Exploring an antibody interface with a Pseudomonas DUF7693 protein

The starting design is an antibody Fv that sits, mainly through its VH loops, on a DUF7693 domain-containing protein from Pseudomonas.

Target: MSAAPLSSRETCQLFRDIALGIRTLRNLDETPWADALGATMVVGADGWIITLRIHEDGRFHCERCESLDGRVYAFDSSQRYGTDPIELLSTWELARLATLLGEM

Starting design: VH: QITLKESGPTLVKPTQTLTLTCTVSGFSLTSSSVHWIRQPPGKALEWLGVIRLSGRKKYNAAFMSRLTITKDNSKNQVVLTMNNMDPVDTATYYCARLDRITQGLDYWGQGTLVTVSS VL: DIQMTQSPSSLSASVGDRVTITCKASQDVKNKLAWYQQKPGKAPKLLIYDATKLHTGVPDRFSGSGYGTDFTFTISSLQPEDIATYFCQQSSNGTSTFGQGTKLEIK

Co-folded model of the target and the binder:
């Protein structure tokens, strides 16, 4: 039986937990922020695996997120499954997350 | 069950190239980094390098001129290659998994003793 | 390069004793410090991660403390099966460095 996809809302909640300090962000691939500009950064929280696309200007979106139980969110520019989880964050949550990533 | 196992030659002559294969089971090389560590008999652990989830690598500066780490995710194999072996390179060689939750090396292979002598 | 200086290099203690081992990093490694136990002829075993956190299945007589450059590993009541060499390991900045080890013996 295949697992249900991971929703944007579930993925957004993961980012909220990270921004609030409830879950510890880890740099799984050990790519510093400066080296990830224009590329990807692989990070984790509580065993979840998150691939972020980092734009040259420092904006980012969630390319892929895999939950600990193997359910997957994948970015779909055709809007098939709705909104980028990063865009669902409040301004404050996004700023906090960006600070944490920038310190990597 | 998570396991790692080192395989390759146990005797190497000076100047030859050592190739060791770490075969992993119970986890994916796309979700965990694998490190290589060695230990000369009776001496301290010495970190050699890592290959990460994405295939990115980092080496101990002391060895980077003669050290290469590669992997094949589909074969569950990580390969260490070390050129120009010398008797001082005699050691037990380990591969170990980095746990993505703890960031500790939580599973190690049994290690393989590689002797470098004429 | 980050150097890890581990003290003492060897230690002899009696069953039931409190044992303390220290590691000093040459620069700030924050909490990215782990402790390993290695018994003769065996691969190392992870005991402590993030400087203070006990790995699953590790007895609670083992503990770690510290942040930044100075770290302490403690066995609250030494048991016969604790005969081993203990190593600290830093993992900041994408590389890793082990301390030289502390050989623990029972009197």
């Amino acid at each position: 039986m295949s697992a249900a996809p991971l929703s944007s809302r579930e993925t957004c909640q993961l980012f909220r937990d990270i921004a609030l300090g409830i879950r510890t962000l880890r740099n799984l691939d050990e790519t510093p922020w400066a080296d990830a500009l224009g590329a990807t950064m692989v990070v984790g929280a509580d065993g979840w695996i998150i691939t972020l696309r980092i734009h040259e200007d420092g904006r980012f979106h969630c390319e892929r997120c895999e939950s600990l139980d193997g359910r997957v969110y994948a970015f779909d520019s055709s809007q098939r499954y709705g909104t980028d989880p990063i865009e669902l964050l409040s301004t404050w949550e996004l700023a906090r997350l960006a600070t944490l990533l920038g310190e990597m | 069950q998570i396991t790692l196992k080192e395989s390759g030659p146990t005797l190497v002559k000076p100047t030859q190239t050592l190739t060791l294969t770490c075969t992993v089971s119970g986890f994916s090389l796309t979700s965990s980094s694998v490190h290589w560590i060695r230990q000369p008999p009776g001496k301290a652990l010495e970190w050699l390098g890592v290959i990460r989830l994405s295939g990115r690598k980092k080496y101990n500066a002391a060895f980077m001129s003669r050290l290469t780490i590669t992997k094949d995710n589909s074969k569950n194999q990580v390969v260490l290659t070390m050129n120009n072996m010398d008797p001082v390179d005699t050691a037990t060689y380990y591969c170990a998994r980095l746990d993505r939750i703890t960031q500790g090396l939580d599973y190690w292979g049994q290690g393989t003793l590689v002797t470098v002598s004429s | 390069d980050i150097q890890m200086t581990q003290s003492p290099s060897s230690l002899s203690a009696s069953v039931g004793d409190r044992v303390t081992i220290t590691c000093k990093a040459s620069q700030d490694v924050k909490n990215k410090l782990a402790w390993y136990q290695q018994k003769p002829g065996k691969a190392p075993k992870l005991l402590i991660y993030d400087a203070t956190k006990l790995h699953t299945g590790v007895p609670d007589r083992f503990s770690g403390s510290g942040y930044g450059t100075d770290f302490t590993f403690t066995i609250s009541s030494l048991q016969p099966e604790d005969i081993a060499t203990y190593f600290c390991q830093q993992s900041s900045n994408g590389t890793s460095t082990f301390g030289q080890g502390t050989k623990l013996e029972i009197k």

Every structure and effect on binding here is a computed, presumably reasonable guess, and none is measured. Numbering is sequential along each chain; residues marked VH or VL are the antibody's, and unmarked ones the target's.

In CDR-H2, VH R52, L53, S54 and R56 follow the target loop from L28 to T31. In CDR-H3, VH R100 and I101 cover G47, while VH I101, VH Q103 and VL D50 gather around R26. Each mutant is built on the template, the best design so far, and compared with it.

What happens with R to Y at VH position 100, which hydrogen-bonds to the G47 backbone and rests on I49, plus G to Y at VL position 94, which grazes E30? The pair is predicted to destabilize the complex greatly, leaving no reliable pose. Added bulk may be responsible.

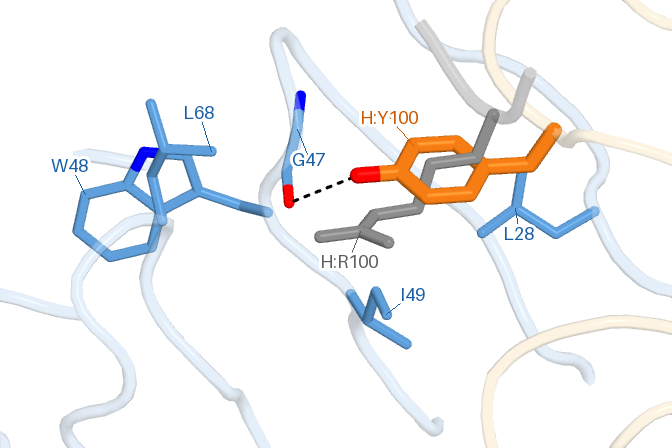
R to Y at VH position 100 near G47 and I49, with the old side chain gray, the new orange and target residues blue. These views use one predicted model apiece and draw its polar contacts as dashes; the description keeps to bonds found in a majority of the models.

How about S to D at VH position 54, which hydrogen-bonds to D29, with Y to F at VL position 49, which brushes R26? The predicted effect is strongly negative, and the pose is uncertain. Repulsion between the new carboxylate and D29 is plausible.

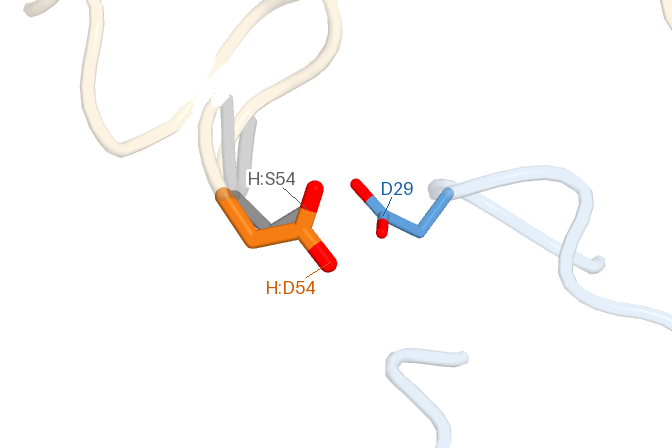
S to D at VH position 54 beside D29, overlaid on the template's pose.

What if the charges stay the same, with R to K at VH position 100, over G47, and D to E at VL position 50, the salt-bridge partner of R26? This comes out far behind in the prediction, with no dependable placement. Shape and reach may matter alongside charge.

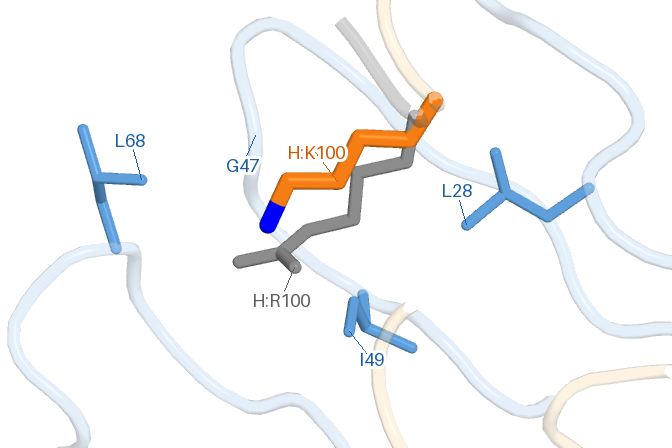
R to K at VH position 100 near G47 and I49.

What does R to Y at VH position 100 do alongside R to Q at VH position 52, which lies against D29 and E30? The pair is predicted to be tolerated, and the template stays. The tyrosine rests on L28 and G47, while the glutamine keeps a hydrogen bond to the D29 backbone and adds one to T31. Tyrosine's effect evidently depends on its company.

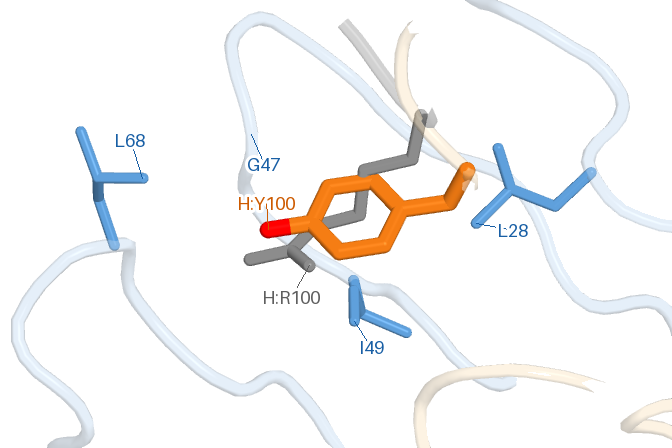
R to Y at VH position 100 near L28 and G47.

What follows from S to K at VH position 54, R to S at VH position 100 and D to Q at VL position 50, which contact D29, G47 and R26 respectively? The modelled interface deteriorates sharply, and no trustworthy pose remains. Giving up the R26 salt bridge may contribute.

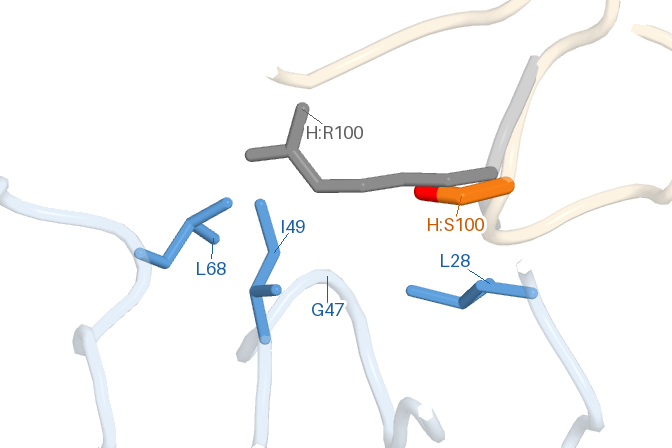
R to S at VH position 100 near G47 and I49, overlaid on the template's pose.

And S to R at VH position 31, which skims I49, with S to T at VH position 54, bonded to D29, and N to G at VL position 93, which lacks steady contact? These are predicted to stabilize the complex, and all enter the template. The arginine lies on I49 and forms a salt bridge with E66; the threonine still hydrogen-bonds to D29 and also meets V42, probably through its extra methyl. Either could explain the gain.

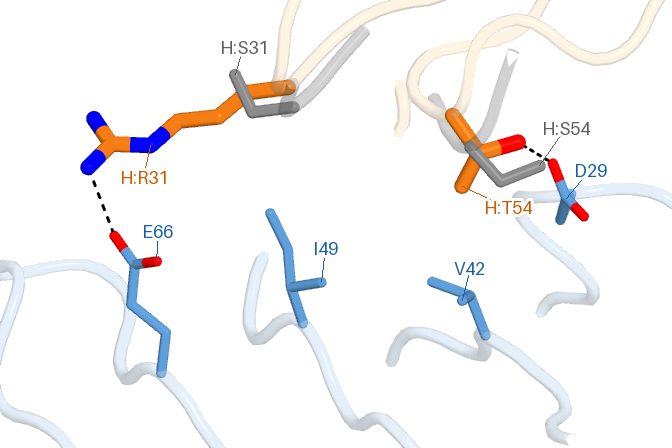
S to T at VH position 54 and S to R at VH position 31, with D29, V42, I49 and E66.

What about R to N at VH position 100, on G47 and I49, I to T at VH position 101, on D46 and G47, and L to Q at VH position 98, without steady contact? The prediction is about level, so none is kept. The asparagine meets L28, while the threonine retains a backbone hydrogen bond to R26 but loses isoleucine's packing.

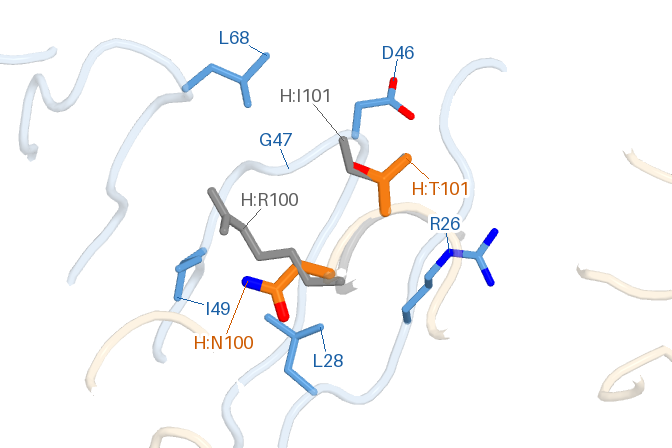
R to N at VH position 100 and I to T at VH position 101, with R26, L28, D46 and G47.

Suppose R to N at VH position 100 comes instead with H to Q at VL position 55, which has no lasting target contact? The modelled interface improves, and both are carried forward. The asparagine again trades G47 and I49 for L28. That trade may help, and may have been offset in the previous mutant, but neither replacement is tested alone.

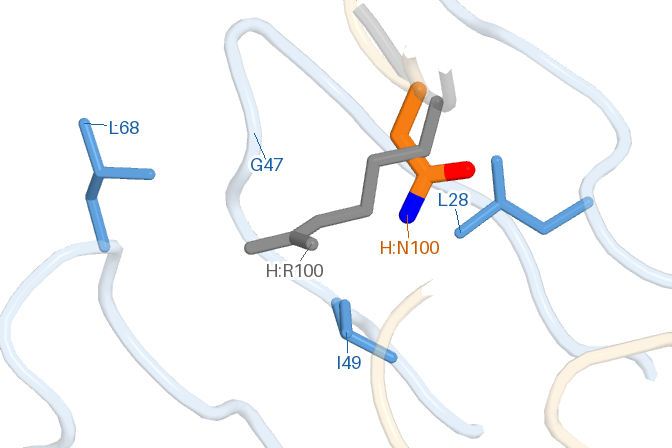
R to N at VH position 100 near L28, G47 and I49.

How does the template take R to N at VH position 56, which bonds to D29 and T31, I to H at VH position 101, on D46 and G47, and D to W at VL position 50, paired with R26? They are predicted to be very damaging. The asparagine hydrogen-bonds to D29 and the tryptophan leans on T24 and R26, but the histidine makes only glancing contact. Lost salt bridges and a looser CDR-H3 are likely causes.

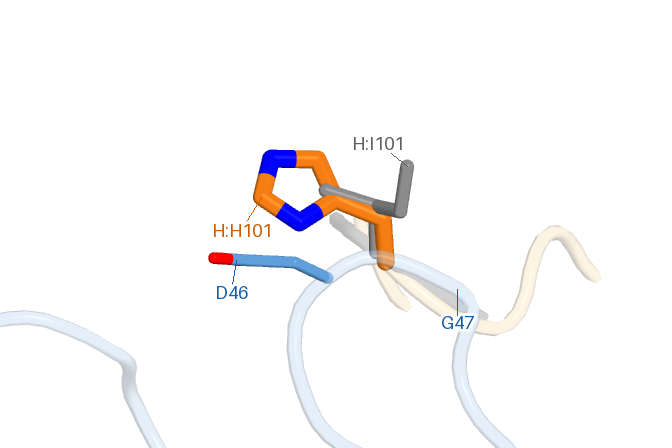
I to H at VH position 101 beside D46 and G47.

What comes of L to M at VH position 53, against L28 and I49, with Y to R at VL position 49, at the edge of R26? The mutant falls far behind in the prediction. Methionine keeps leucine's partners and arginine finds none, while VH N100 leaves L28 and VH I101 loses its R26 bond and D46 packing. Positive charge near R26 may unsettle CDR-H3.

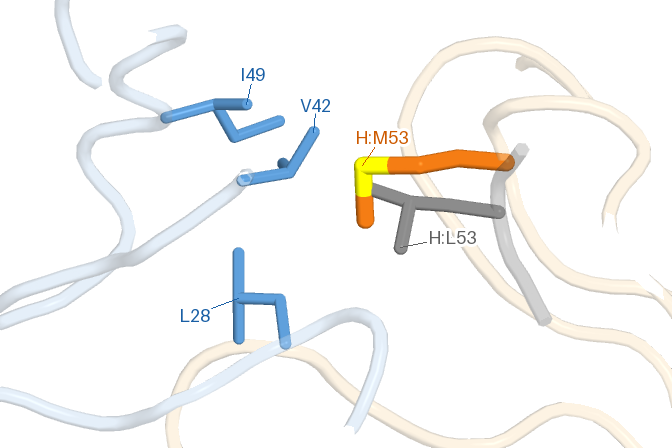
L to M at VH position 53 near L28, V42 and I49.

And R to K at VH position 31, now touching G47, I49 and E66, with D to L at VL position 50, opposite R26? The predicted effect is heavily negative, with no credible pose. Leucine cannot form a salt bridge, and lysine may not reproduce arginine's hydrogen bonding.

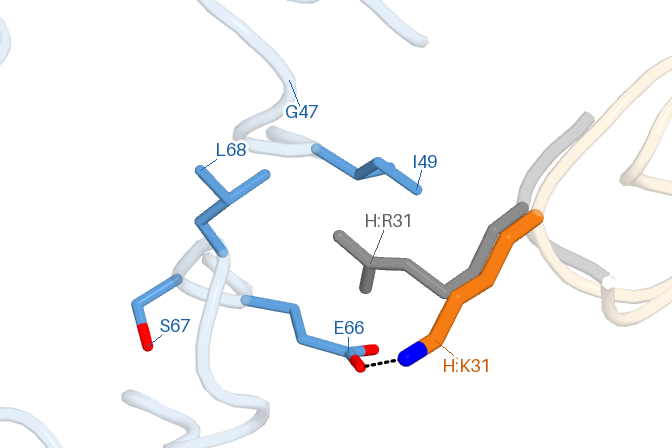
R to K at VH position 31 near G47, I49 and E66.

What if R to E at VH position 56, salt-bridged to D29, accompanies Y to R at VL position 49, beside R26? This is predicted to destabilize the complex severely, and its placement is unresolved. Each replacement probably brings like charges together.

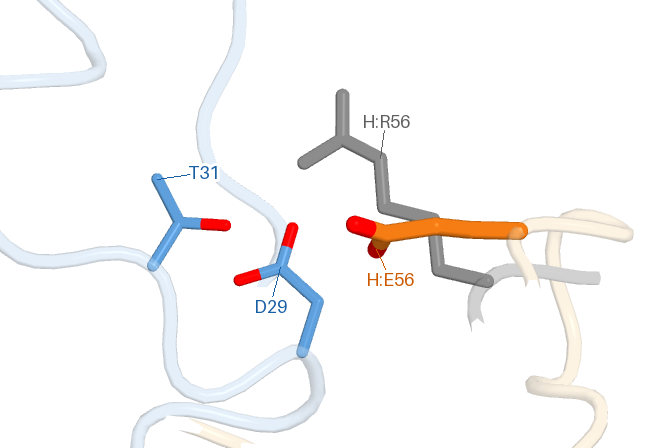
R to E at VH position 56 near D29 and T31.

How do T to V at VH position 54, on D29 and V42, and R to K at VH position 56, on D29 and T31, fare? The modelled interface deteriorates. Valine scarcely reaches its neighbors, and lysine keeps only T31. Losing the hydroxyl and the salt bridge likely loosens the hold on D29.

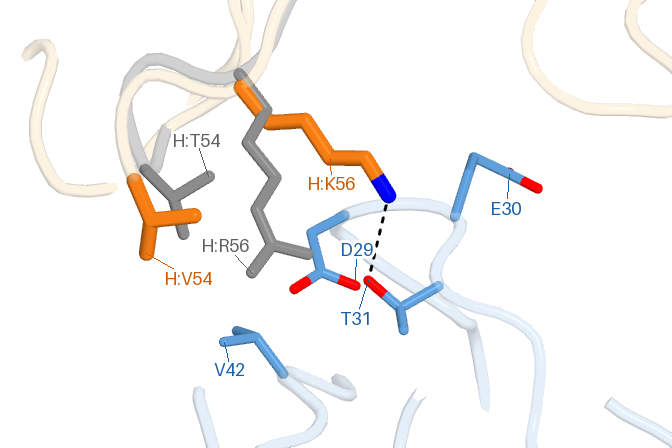
R to K at VH position 56 and T to V at VH position 54, with D29, T31 and V42.

What about R to Y at VH position 31, the partner of E66, plus N to D at VH position 100, on L28? The pair is predicted to be highly damaging, and no convincing pose emerges. Removing a positive charge while adding a negative one may suit this acidic surface poorly.

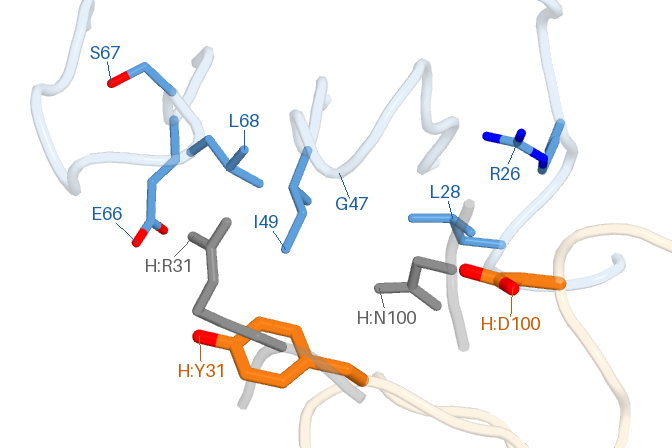
R to Y at VH position 31 and N to D at VH position 100, with L28, I49 and E66.

Where do R to L at VH position 52, against D29 and E30, and L to E at VH position 98, without steady contact, lead? They are predicted to be advantageous and join the template. Leucine keeps the same packing, VH R56 gains hydrogen bonds to the D29 and E30 backbone, and VH Q103 gains one to the N27 backbone. Some packing goes, including VH N100 on L28 and VH L53 on I49. The smaller residue may let the loops resettle; the contacts do not explain any role for the glutamate.

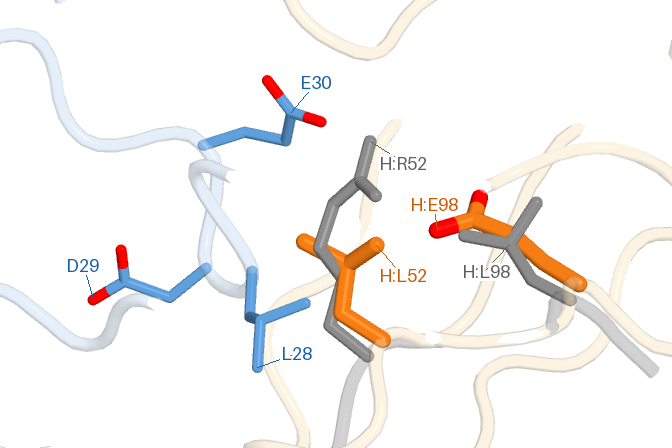
R to L at VH position 52 and L to E at VH position 98, with L28, D29 and E30.

What happens with L to Y at both VH positions 52 and 53, which cover L28 through E30? The mutant comes out far behind in the prediction. The tyrosines keep those contacts, but VH R31 loses G47 and I49, and VH T54 loses V42. The rings may displace their neighbors.

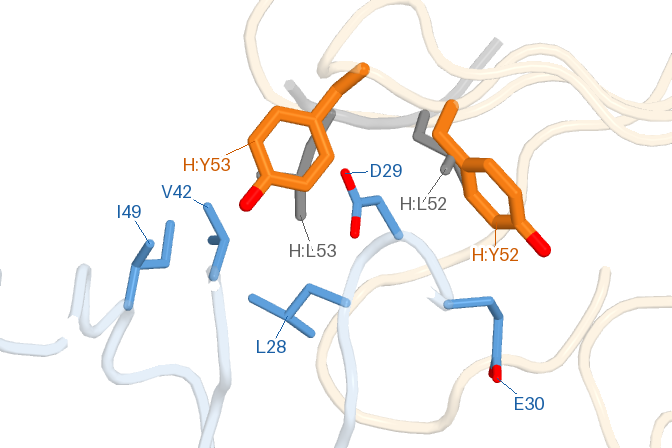
L to Y at VH positions 52 and 53 near L28, D29 and E30.

And S to Y at VH position 32, without steady contact, L to K at VH position 52, on D29 and E30, and I to V at VH position 101, on D46 and G47? The predicted effect is about neutral, and the template stands. The tyrosine finds no partner, the lysine leaves E30 but hydrogen-bonds to the L28 backbone, and the valine keeps D46 and the R26 bond without G47. Gains and losses may cancel.

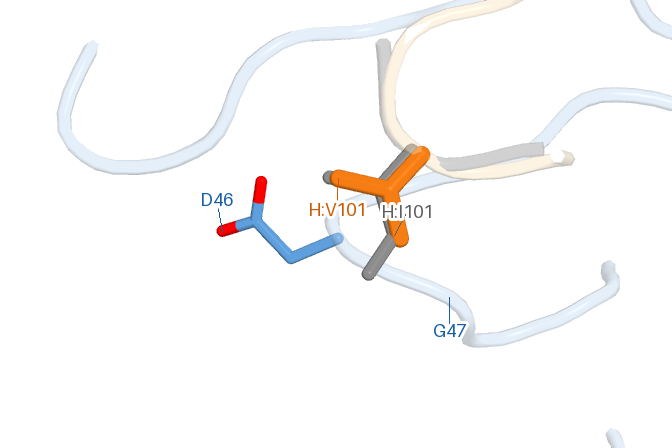
I to V at VH position 101 beside D46 and G47.

What of R to N at VH position 31, bonded to G47 and E66, with I to W at VH position 101, on D46 and G47? The predicted effect is negative. Tryptophan preserves isoleucine's contacts and adds L68, but asparagine keeps only I49, so the lost arginine bonds are the likelier cause.

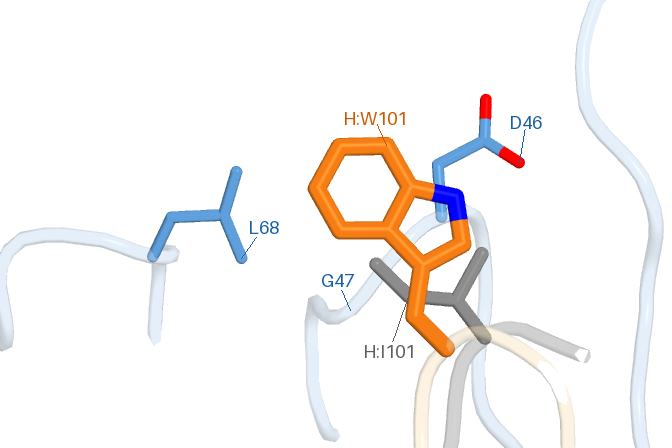
I to W at VH position 101 near D46, G47 and L68.

The best design overall carries VH R31, L52, T54, E98 and N100 with VL Q55 and G93. It comes out far ahead of the start in the prediction, with a confidently modelled interface.

Final design: VH: QITLKESGPTLVKPTQTLTLTCTVSGFSLTRSSVHWIRQPPGKALEWLGVILLTGRKKYNAAFMSRLTITKDNSKNQVVLTMNNMDPVDTATYYCAREDNITQGLDYWGQGTLVTVSS VL: DIQMTQSPSSLSASVGDRVTITCKASQDVKNKLAWYQQKPGKAPKLLIYDATKLQTGVPDRFSGSGYGTDFTFTISSLQPEDIATYFCQQSSGGTSTFGQGTKLEIK

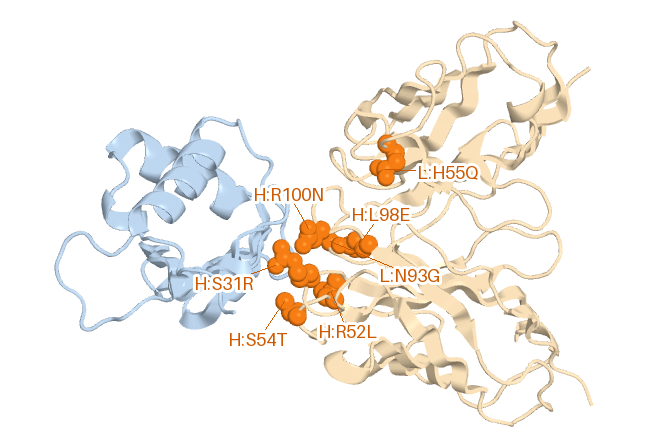
The final complex, with the target pale blue, the binder pale orange and side chains that differ from the start as orange spheres.

What, then, does this target want? Although the replacements always come in groups, the predictions favor arginine at VH position 31 to span G47, I49 and E66, a small hydroxyl-bearing residue at VH position 54 beside D29 and V42, and arginine at VH position 56 along D29 to T31. They favor leucines at VH positions 52 and 53, with some latitude at the former. Around R26, they favor aspartate at VL position 50 and a branched residue such as isoleucine at VH position 101, supported by VH Q103. Neutral asparagine appears to suit VH position 100. They argue against acids facing D29, further positive charge near R26, paired aromatic rings at VH positions 52 and 53, and giving up the salt bridges to R26 and E66.